Substitutions at an antibody interface with a Por secretion system sorting domain

An arginine, charged at its tip and hydrocarbon along its stem, projected from a strand of the target near exposed valine and isoleucine side chains. The target was a Por secretion system C-terminal sorting domain-containing protein from Chitinophagaceae, and the binder was an antibody Fv. Nothing was measured experimentally; all structures and changes in binding were computed.

Target sequence: MYIQSLQPNLVDTSSYLTVQADRTGRLILKVLDVEGRMAKTVVTNISEGVQQLVVNMSDLVSGRYIMNAFSGDVFIKSIKFEKQ

Starting Fv: VH: EVQLVESGGGLVQPGGSLRLSCAASGFTFSDFSMNWVRQAPGKGLEWVGEIIKHKDRITTHYAESVKGRFTISRDDSKNSLYLQMNSLKTEDTAVYYCAREGSDYYDPDDDDNNEEPWGQGTTVTVSS VL: DIVMTQTPLSLSVTPGQPASISCKSSQSWSGNSFSMFINWVLQKPGQSPQRLIYELSNRDSGVPDRFSGSGSGTDFTLKISRVEAEDVGVYYCMQDWFDTTFGQGTKLEIK

The predicted pose of the binder on its target:
């Protein structure tokens, strides 16, 4: 499983995460603020193939964030984004 | 071949201003975020700031040492990155490098977008 | 502000011998998330800096496999298994969690 994109990276309310998986698996997204505090967690199942997920960020205060993506308990990627 | 070429360095008095340019070639400049990094004579590297590209929008972030005095901008039609330096101090004396940020998107079959090339640098001297 | 502290600041190494450079951060975060923002940069004499290692342990294109990065928590290490003459220069650890900071640099010389 790997992350193709997060668009937009400058987010009003939601962003779209494009994920590719070679088999069904669990995706975990942990969103951290600049102090390293957990601001949001998303857990979802991903089917085989390429998928686009809506990630709702309307509950985040304005600021800079890091999204850490995991396949189950295996780290995949970190993505920086900014909430307006 | 990716190339970054800085220019606009020179001698300036404290309190003065200077604008640096970074000319980019060999890649699609409009798709990439950029950094400025400096190196004082005989010293290590110090990050100055970044300009982050979000499709048609940009955001900038600065090191505390330059915040409020320096401004990063870009002109994608000219493939150019800029650093406007105001209220210059003697401690701003350095070689200034521009550098491209690697892509946030990982493709195991394409490593070129993950590279972070640096320019050759341009020298700024702030002295009475 | 995350401070990166390198040791040693200078190394003198006989060709063919190993070298090891330590980098410590002033902060860390749970789950090894911070380690994914650790990079190593080399500045060869008279040249611009170039990235060697990104995301803790990944070598950039063209970097020999004698270079390796590792670490966890606040403690990070760059190793060169067999130093060659072309490896001379100043090595910087850096973090780019949000704002970027560099270590002081470690000068590697050949005996």
């Amino acid at each position: 499983m790997y992350i193709q994109s997060l668009q937009p990276n400058l987010v009003d309310t939601s962003s779209y995460l494009t994920v590719q998986a070679d088999r069904t698996g669990r995706l975990i997204l942990k969103v951290l603020d600049v102090e390293g505090r957990m601001a949001k967690t998303v857990v979802t199942n991903i089917s085989e193939g390429v998928q686009q997920l809506v990630v709702n960020m309307s509950d985040l205060v304005s600021g800079r964030y890091i999204m850490n993506a995991f396949s189950g308990d295996v780290f995949i990627k970190s993505i920086k984004f900014e909430k307006q | 071949e990716v190339q970054l070429v800085e220019s606009g360095g020179g001698l300036v008095q404290p309190g003065g201003s200077l604008r640096l340019s970074c000319a980019a070639s060999g890649f699609t400049f409009s798709d990439f975020s950029m950094n400025w990094v400096r190196q004082a004579p005989g010293k290590g590297l110090e990050w100055v700031g970044e300009i982050i590209k979000h499709k048609d929008r940009i955001t900038t972030h600065y090191a505390e040492s330059v915040k409020g005095r320096f401004t990063i901008s870009r002109d994608d039609s000219k493939n150019s990155l800029y650093l406007q330096m105001n209220s210059l101090k003697t401690e701003d004396t350095a070689v200034y490098y521009c550098a491209r940020e690697g892509s946030d998107y990982y493709d195991p079959d394409d490593d070129d977008n993950n590279e972070e090339p640096w320019g050759q640098g341009t020298t700024v001297t702030v002295s009475s | 502000d995350i401070v990166m502290t390198q040791t040693p600041l200078s190394l003198s190494v006989t060709p063919g011998q190993p070298a090891s450079i330590s980098c410590k951060s002033s902060q860390s975060w749970s789950g090894n998330s911070f380690s994914m923002f650790i990079n190593w940069v080399l500045q060869k004499p008279g040249q611009s800096p170039q990235r060697l290692i990104y995301e803790l342990s990944n070598r950039d294109s063209g970097v020999p496999d004698r270079f390796s990065g590792s670490g966890s928590g606040t403690d990070f290490t760059l190793k060169i298994s067999r130093v060659e003459a072309e490896d001379v220069g100043v090595y910087y650890c850096m973090q780019d969690w949000f704002d970027t900071t560099f270590g002081q640099g470690t000068k590697l010389e050949i005996k």

Numbering is sequential along each chain. Binder residues are marked heavy or light, and all others belong to the target. Each step was compared with the parent sequence, the best design up to that point, and only improvements were carried forward.

Step 1 combined heavy H54T and heavy Y105D, and the modelled interaction was essentially unchanged. In CDR-H2, the histidine had rested against target L10, whereas threonine only grazed N9 and L10. In CDR-H3, aspartate kept the tyrosine's contact with target S5 but lost Q7.

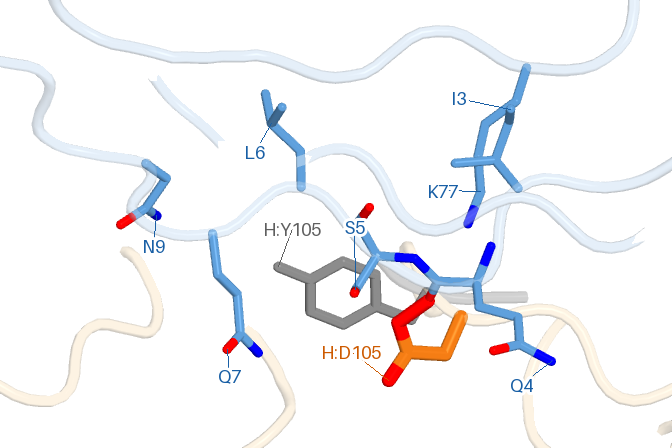
Heavy Y105D is shown with the old side chain in gray, the new one in orange and target residues, including S5 and Q7, in blue. In every panel, a dashed line is a polar contact in that particular model; only those that persist from model to model count as bonds in the text.

Heavy Y105Q, in step 2, made no appreciable difference to predicted binding. Glutamine kept target Q7 and released S5, suggesting that this polar stretch of strand had little need of an aromatic partner.

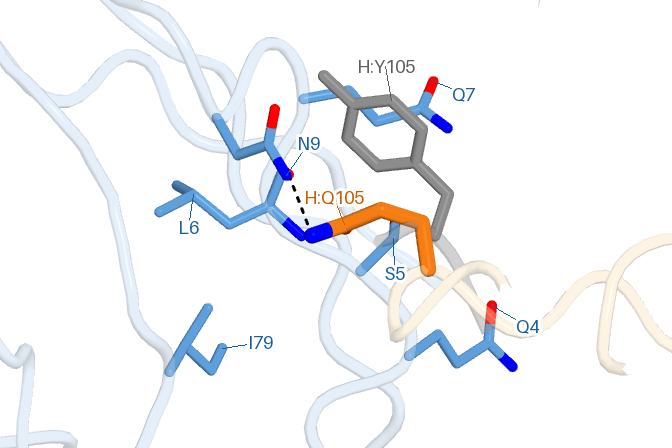
Heavy Y105Q is shown beside target S5 and Q7, with the old binder laid onto the new pose.

Step 3 introduced heavy Y105R, light S33T and light F37I, and expected binding stayed level. Arginine skimmed target Q4 and S5, while threonine preserved the serine's hydrogen bond to N68 and reached L32. Isoleucine gave up the phenylalanine's packing against I66, S78 and K80. New salt bridges elsewhere, to target R64 and K80, may have compensated.

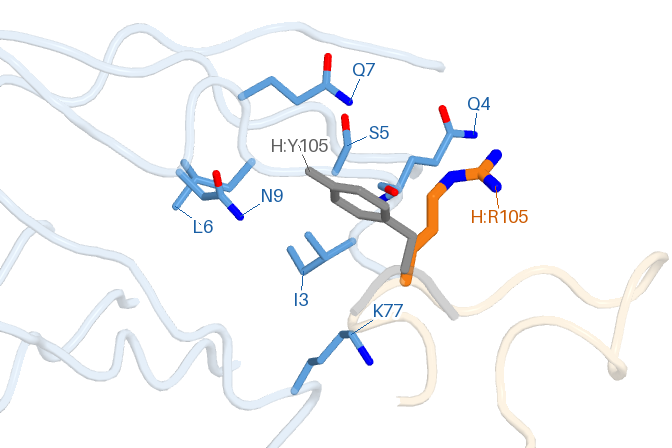
Heavy Y105R is drawn near target Q4, S5 and Q7.

With heavy H54E, heavy Y105L and heavy Y106E, step 4 matched the parent sequence in modelled strength. Heavy E54 kept target L10, added P8 and hydrogen-bonded to the N9 backbone. Leucine retained only S5, and heavy E106 brushed Q4 and K77, where the tyrosine had lacked a steady partner.

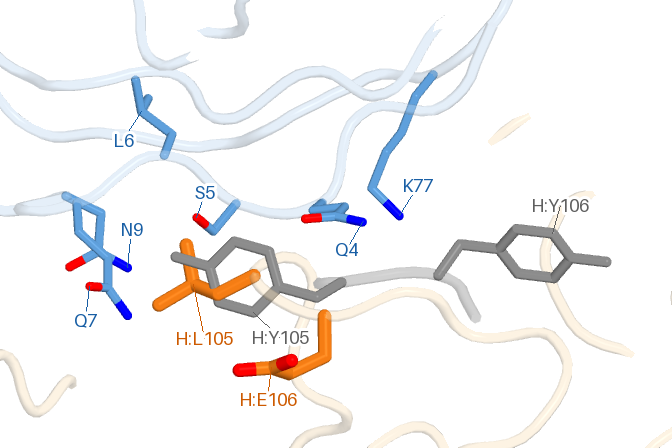
Heavy Y105L and heavy Y106E appear with target Q4, S5, Q7 and K77.

Step 5 made the substitution light S33F, and the modelled interaction became stronger. This CDR-L1 position exchanged a hydrogen bond to target N68 for packing against F70 and F75. Covering aromatic surface probably repaid the lost bond, although heavy H54 and light W97 also gained hydrogen bonds. The variant became the parent sequence.

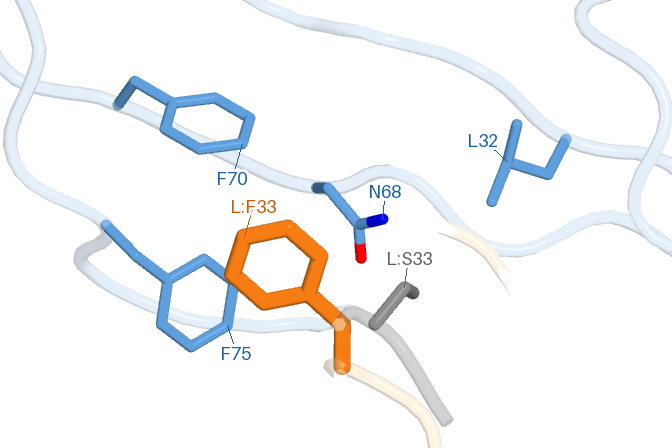
Light S33F is shown among target L32, N68, F70 and F75.

Heavy H54L with light D96S, in step 6, was expected to give a weaker binder. Leucine stayed against target N9 and L10 but could not hydrogen-bond to N9, and nearby heavy T59 lost L10 and E82. Serine preserved the backbone hydrogen bond to K80. The contacts therefore pointed to the heavy chain, though neither substitution was isolated.

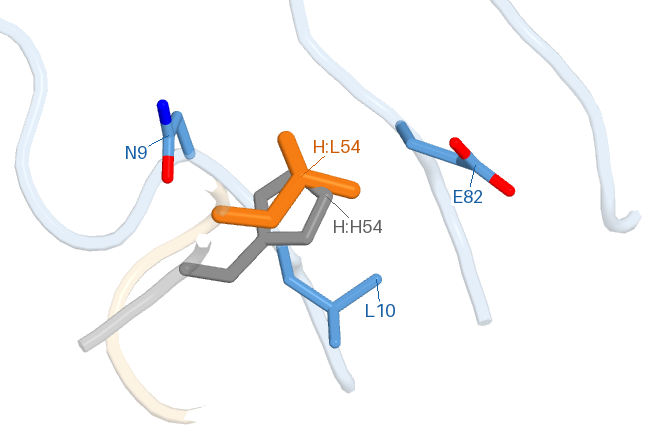
Heavy H54L is drawn with target N9, L10 and E82.

Step 7 paired light S30D with light F98W and weakened the modelled interaction. Aspartate met target L32, where serine had only grazed G36. In CDR-L3, the phenylalanine had nestled among target D33, V34, R64, Y65 and I66. Tryptophan gained a backbone hydrogen bond to R64 but lost Y65, perhaps because its larger ring fitted less well.

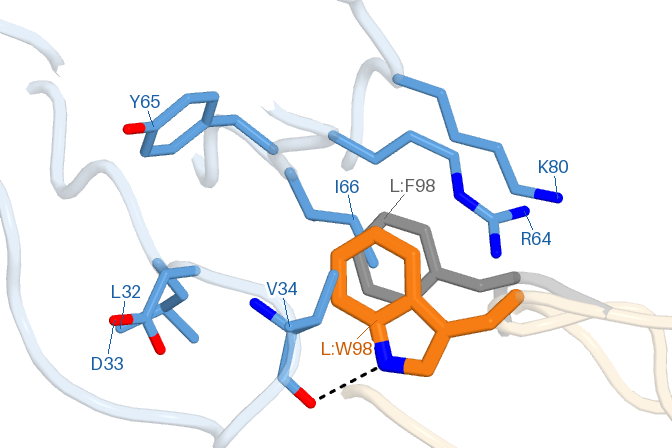
Light F98W is shown among target V34, R64, Y65 and I66.

In step 8, heavy R57W, heavy Y106D and light F37T made predicted binding far weaker. Tryptophan kept target L10 but lost the arginine's hydrogen bond to Q84, and aspartate largely withdrew from Y2. Threonine made none of the phenylalanine's contacts with I66, S78 and K80. The damage could not be assigned to any one substitution.

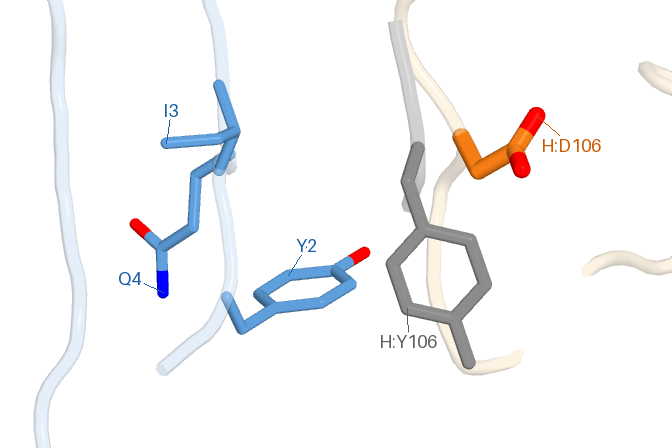
Heavy Y106D appears beside target Y2, I3 and Q4.

Light F37L and light F98Y followed in step 9, giving a weaker modelled interaction. Leucine held target I66 and S78 but not K80. Tyrosine retained only V34 and R64, possibly because its hydroxyl was hard to accommodate where the plain ring had sat.

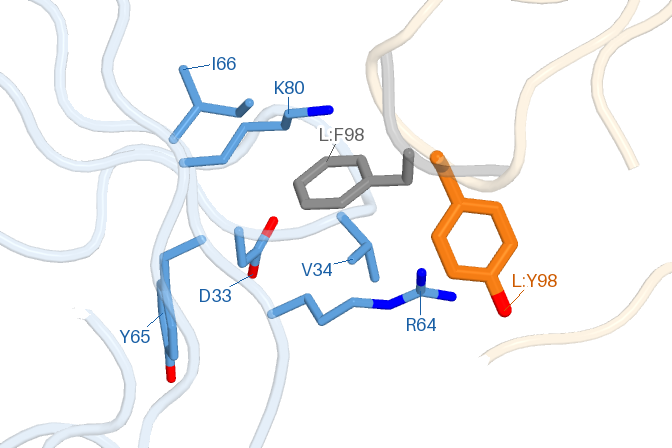
Light F98Y is drawn with target V34, R64, Y65 and I66.

The step 10 variant, carrying heavy H54Y, light W29N and light F98R, was expected to be a weaker binder. Tyrosine left target N9 and L10 for P8, and asparagine loosened the tryptophan's hold on E35 and G36. Arginine kept V34 and formed a salt bridge with E35, but abandoned D33, R64, Y65 and I66.

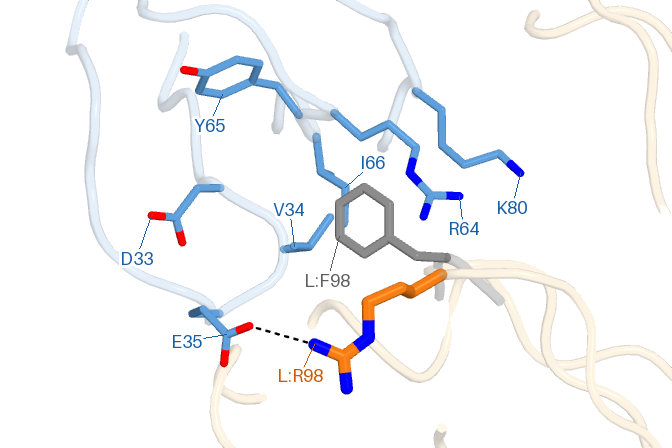
Light F98R is shown near target V34, E35, R64 and I66.

Step 11 tested light F98L alone, and the modelled interaction weakened. Leucine reached target V34 and R64 but not D33, Y65 or I66, so hydrophobicity alone seemed insufficient. Every replacement here had lost Y65, suggesting a site matched to the size and flat shape of phenylalanine.

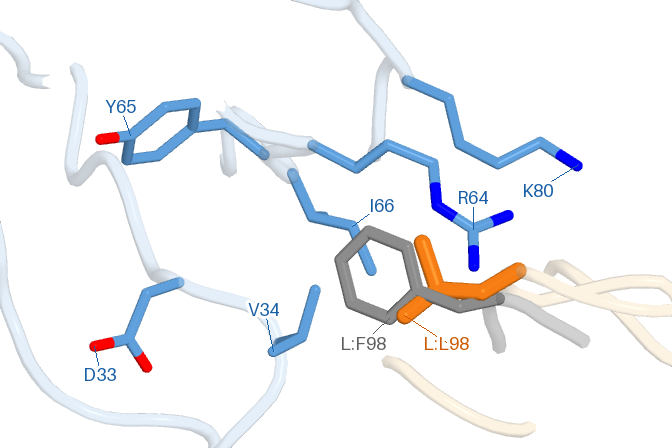
Light F98L appears with target D33, V34, R64, Y65 and I66.

Heavy Y105D, by itself in step 12, left predicted binding about the same. Packing against target Q4 and S5 gave way to a hydrogen bond with Q7, consistent with a tolerant position at the interface edge.

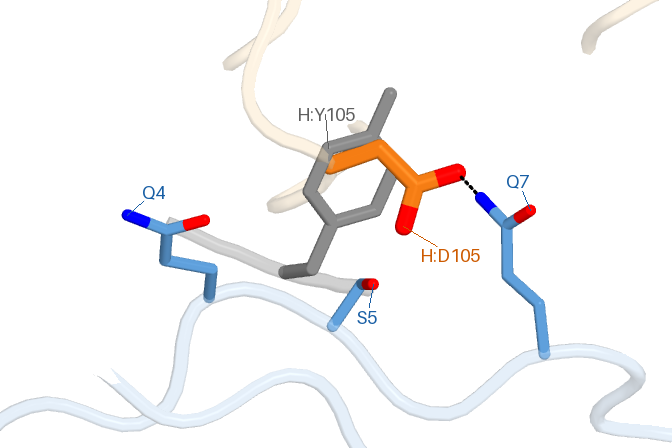
Heavy Y105D is drawn beside target Q4, S5 and Q7.

In step 13, light D99P yielded a weaker predicted binder. The salt bridge to target R64 disappeared, light W97 lost its backbone hydrogen bond to K80, and light F98 slipped from D33 and Y65. Besides removing a charge, the rigid proline probably distorted CDR-L3.

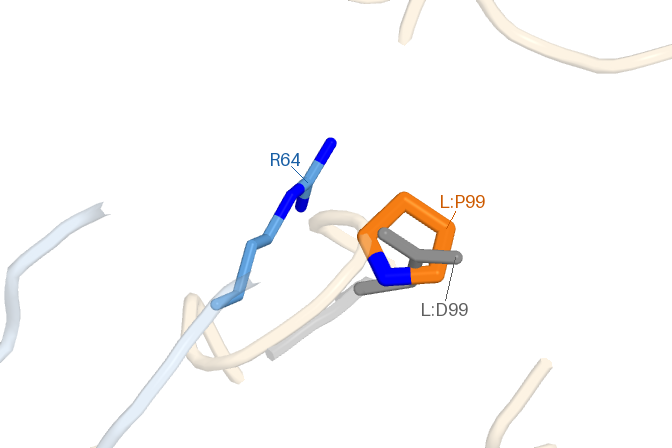
Light D99P is shown with target R64.

Step 14 brought together light W97L and light D99W, and the modelled interaction grew stronger. Leucine preserved both the contact with target I66 and the backbone bond to K80, while the new tryptophan replaced the R64 salt bridge with a glancing contact. These local changes did not explain the gain. It may have arisen nearby, as light F33 moved from F70 to L32 and I66, and light F98 gained a backbone hydrogen bond to R64. Both substitutions entered the parent sequence.

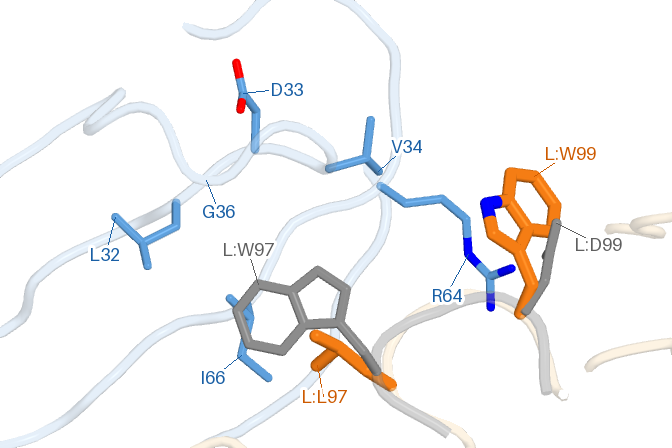
Light W97L and light D99W appear with target V34, R64 and I66.

Light Q27Y, light W29E and light F33K, in step 15, weakened predicted binding. Tyrosine, like the glutamine before it, scarcely met the target, and glutamate lost the tryptophan's contact with G36. Lysine lay along target N68, F70 and F75 but left L32 and I66, a nonpolar patch probably ill suited to a charge.

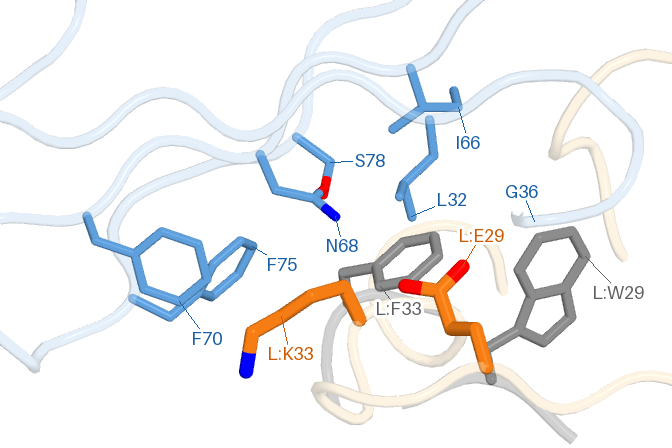
Light F33K and light W29E are drawn with target L32, G36, I66, N68 and F75.

Step 16 combined heavy R57H, heavy T59R and light L97D, and was expected to give a far weaker binder. The original heavy residues had engaged target L10, D12 and E82, and the leucine had engaged I66 and K80. The variant could not be placed reliably on the target, so its contacts offered no explanation.

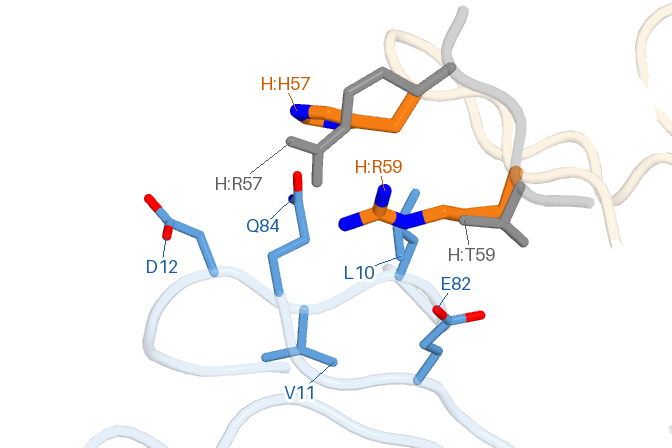
Heavy T59R and heavy R57H are shown with target L10, D12, E82 and Q84.

With heavy H54T, heavy D104S and light W99D in step 17, the modelled interaction became weaker. Threonine lost the histidine's hydrogen bonds to target N9 and E82, and heavy position 104 remained marginal. Aspartate restored the light chain's salt bridge to R64, but the pose shifted, heavy E50 lost its own bridge to R64, and heavy T59 left E82. Disengagement from E82 was a plausible cost.

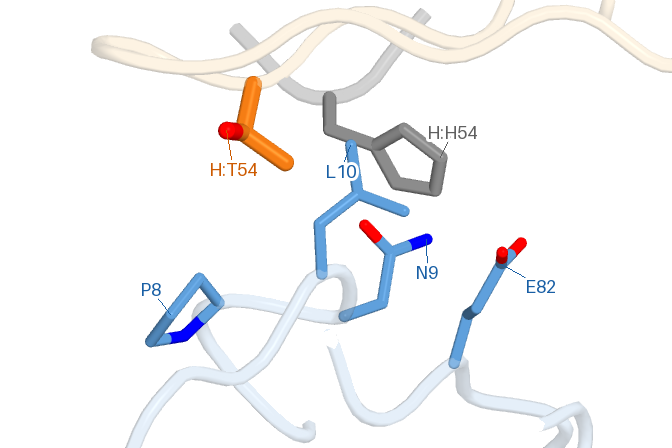
Heavy H54T appears near target P8, N9, L10 and E82.

Step 18 introduced heavy I52K, heavy R57I and light W99D, which strengthened the modelled interaction. Lysine formed a salt bridge with target E82, which the shorter isoleucine had hardly reached. Heavy I57 traded the arginine's bonds to the L10 backbone and D12 for packing against L10, D12 and Q84. Light D99 again paired with R64, as heavy E50 released it. Better charge pairing may have helped, but no substitution was isolated, and all were kept.

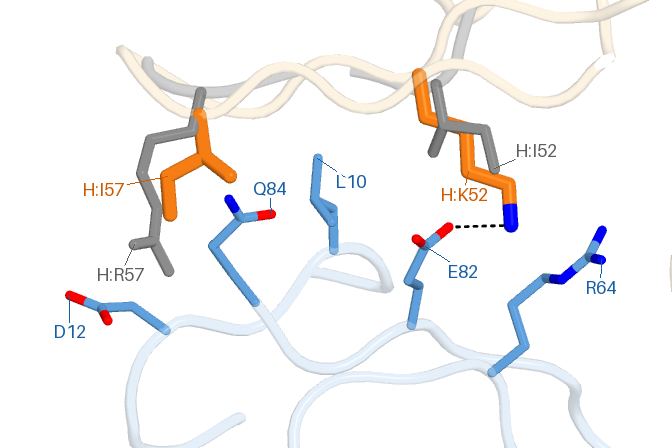
Heavy R57I and heavy I52K are shown with target L10, D12, E82 and Q84, with the old binder laid onto the new pose.

The step 18 variant was the best overall, differing from the start by heavy I52K, heavy R57I, light S33F and light W97L. It was expected to be a far stronger binder than the starting Fv, although confidence in its predicted interface was moderate.

Final Fv: VH: EVQLVESGGGLVQPGGSLRLSCAASGFTFSDFSMNWVRQAPGKGLEWVGEIKKHKDIITTHYAESVKGRFTISRDDSKNSLYLQMNSLKTEDTAVYYCAREGSDYYDPDDDDNNEEPWGQGTTVTVSS VL: DIVMTQTPLSLSVTPGQPASISCKSSQSWSGNFFSMFINWVLQKPGQSPQRLIYELSNRDSGVPDRFSGSGSGTDFTLKISRVEAEDVGVYYCMQDLFDTTFGQGTKLEIK

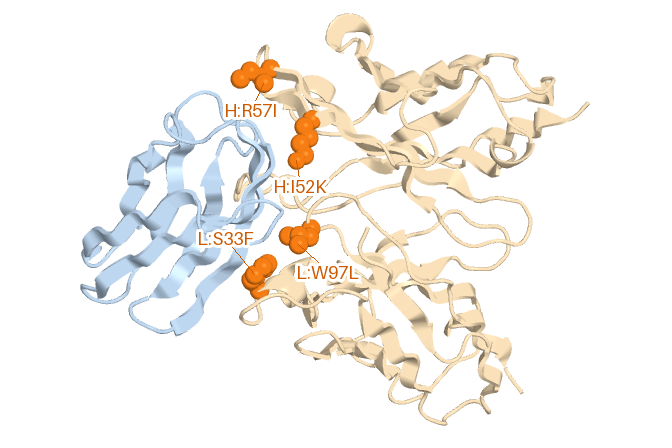
The final complex is shown with the target in pale blue, the binder in pale orange and the side chains that differ from the start as orange spheres.

The predictions most clearly favored two phenylalanines: light F33 over target L32, I66 and F75, and light F98 against V34, R64, Y65 and I66. Evidence from combined substitutions, and therefore less certain, favored heavy K52 and heavy T59 as charged and hydrogen-bonding partners for target E82, with heavy H54 and heavy I57 covering L10. It also suggested keeping hydrophobic side chains at light positions 37 and 97. Light position 99 accepted aspartate opposite R64 or, alongside light L97, tryptophan, while heavy position 105 tolerated varied chemistry. The predictions argued against replacing light F98 or placing proline at light position 99 and, more tentatively, against polar or charged residues at light positions 33, 37 and 97.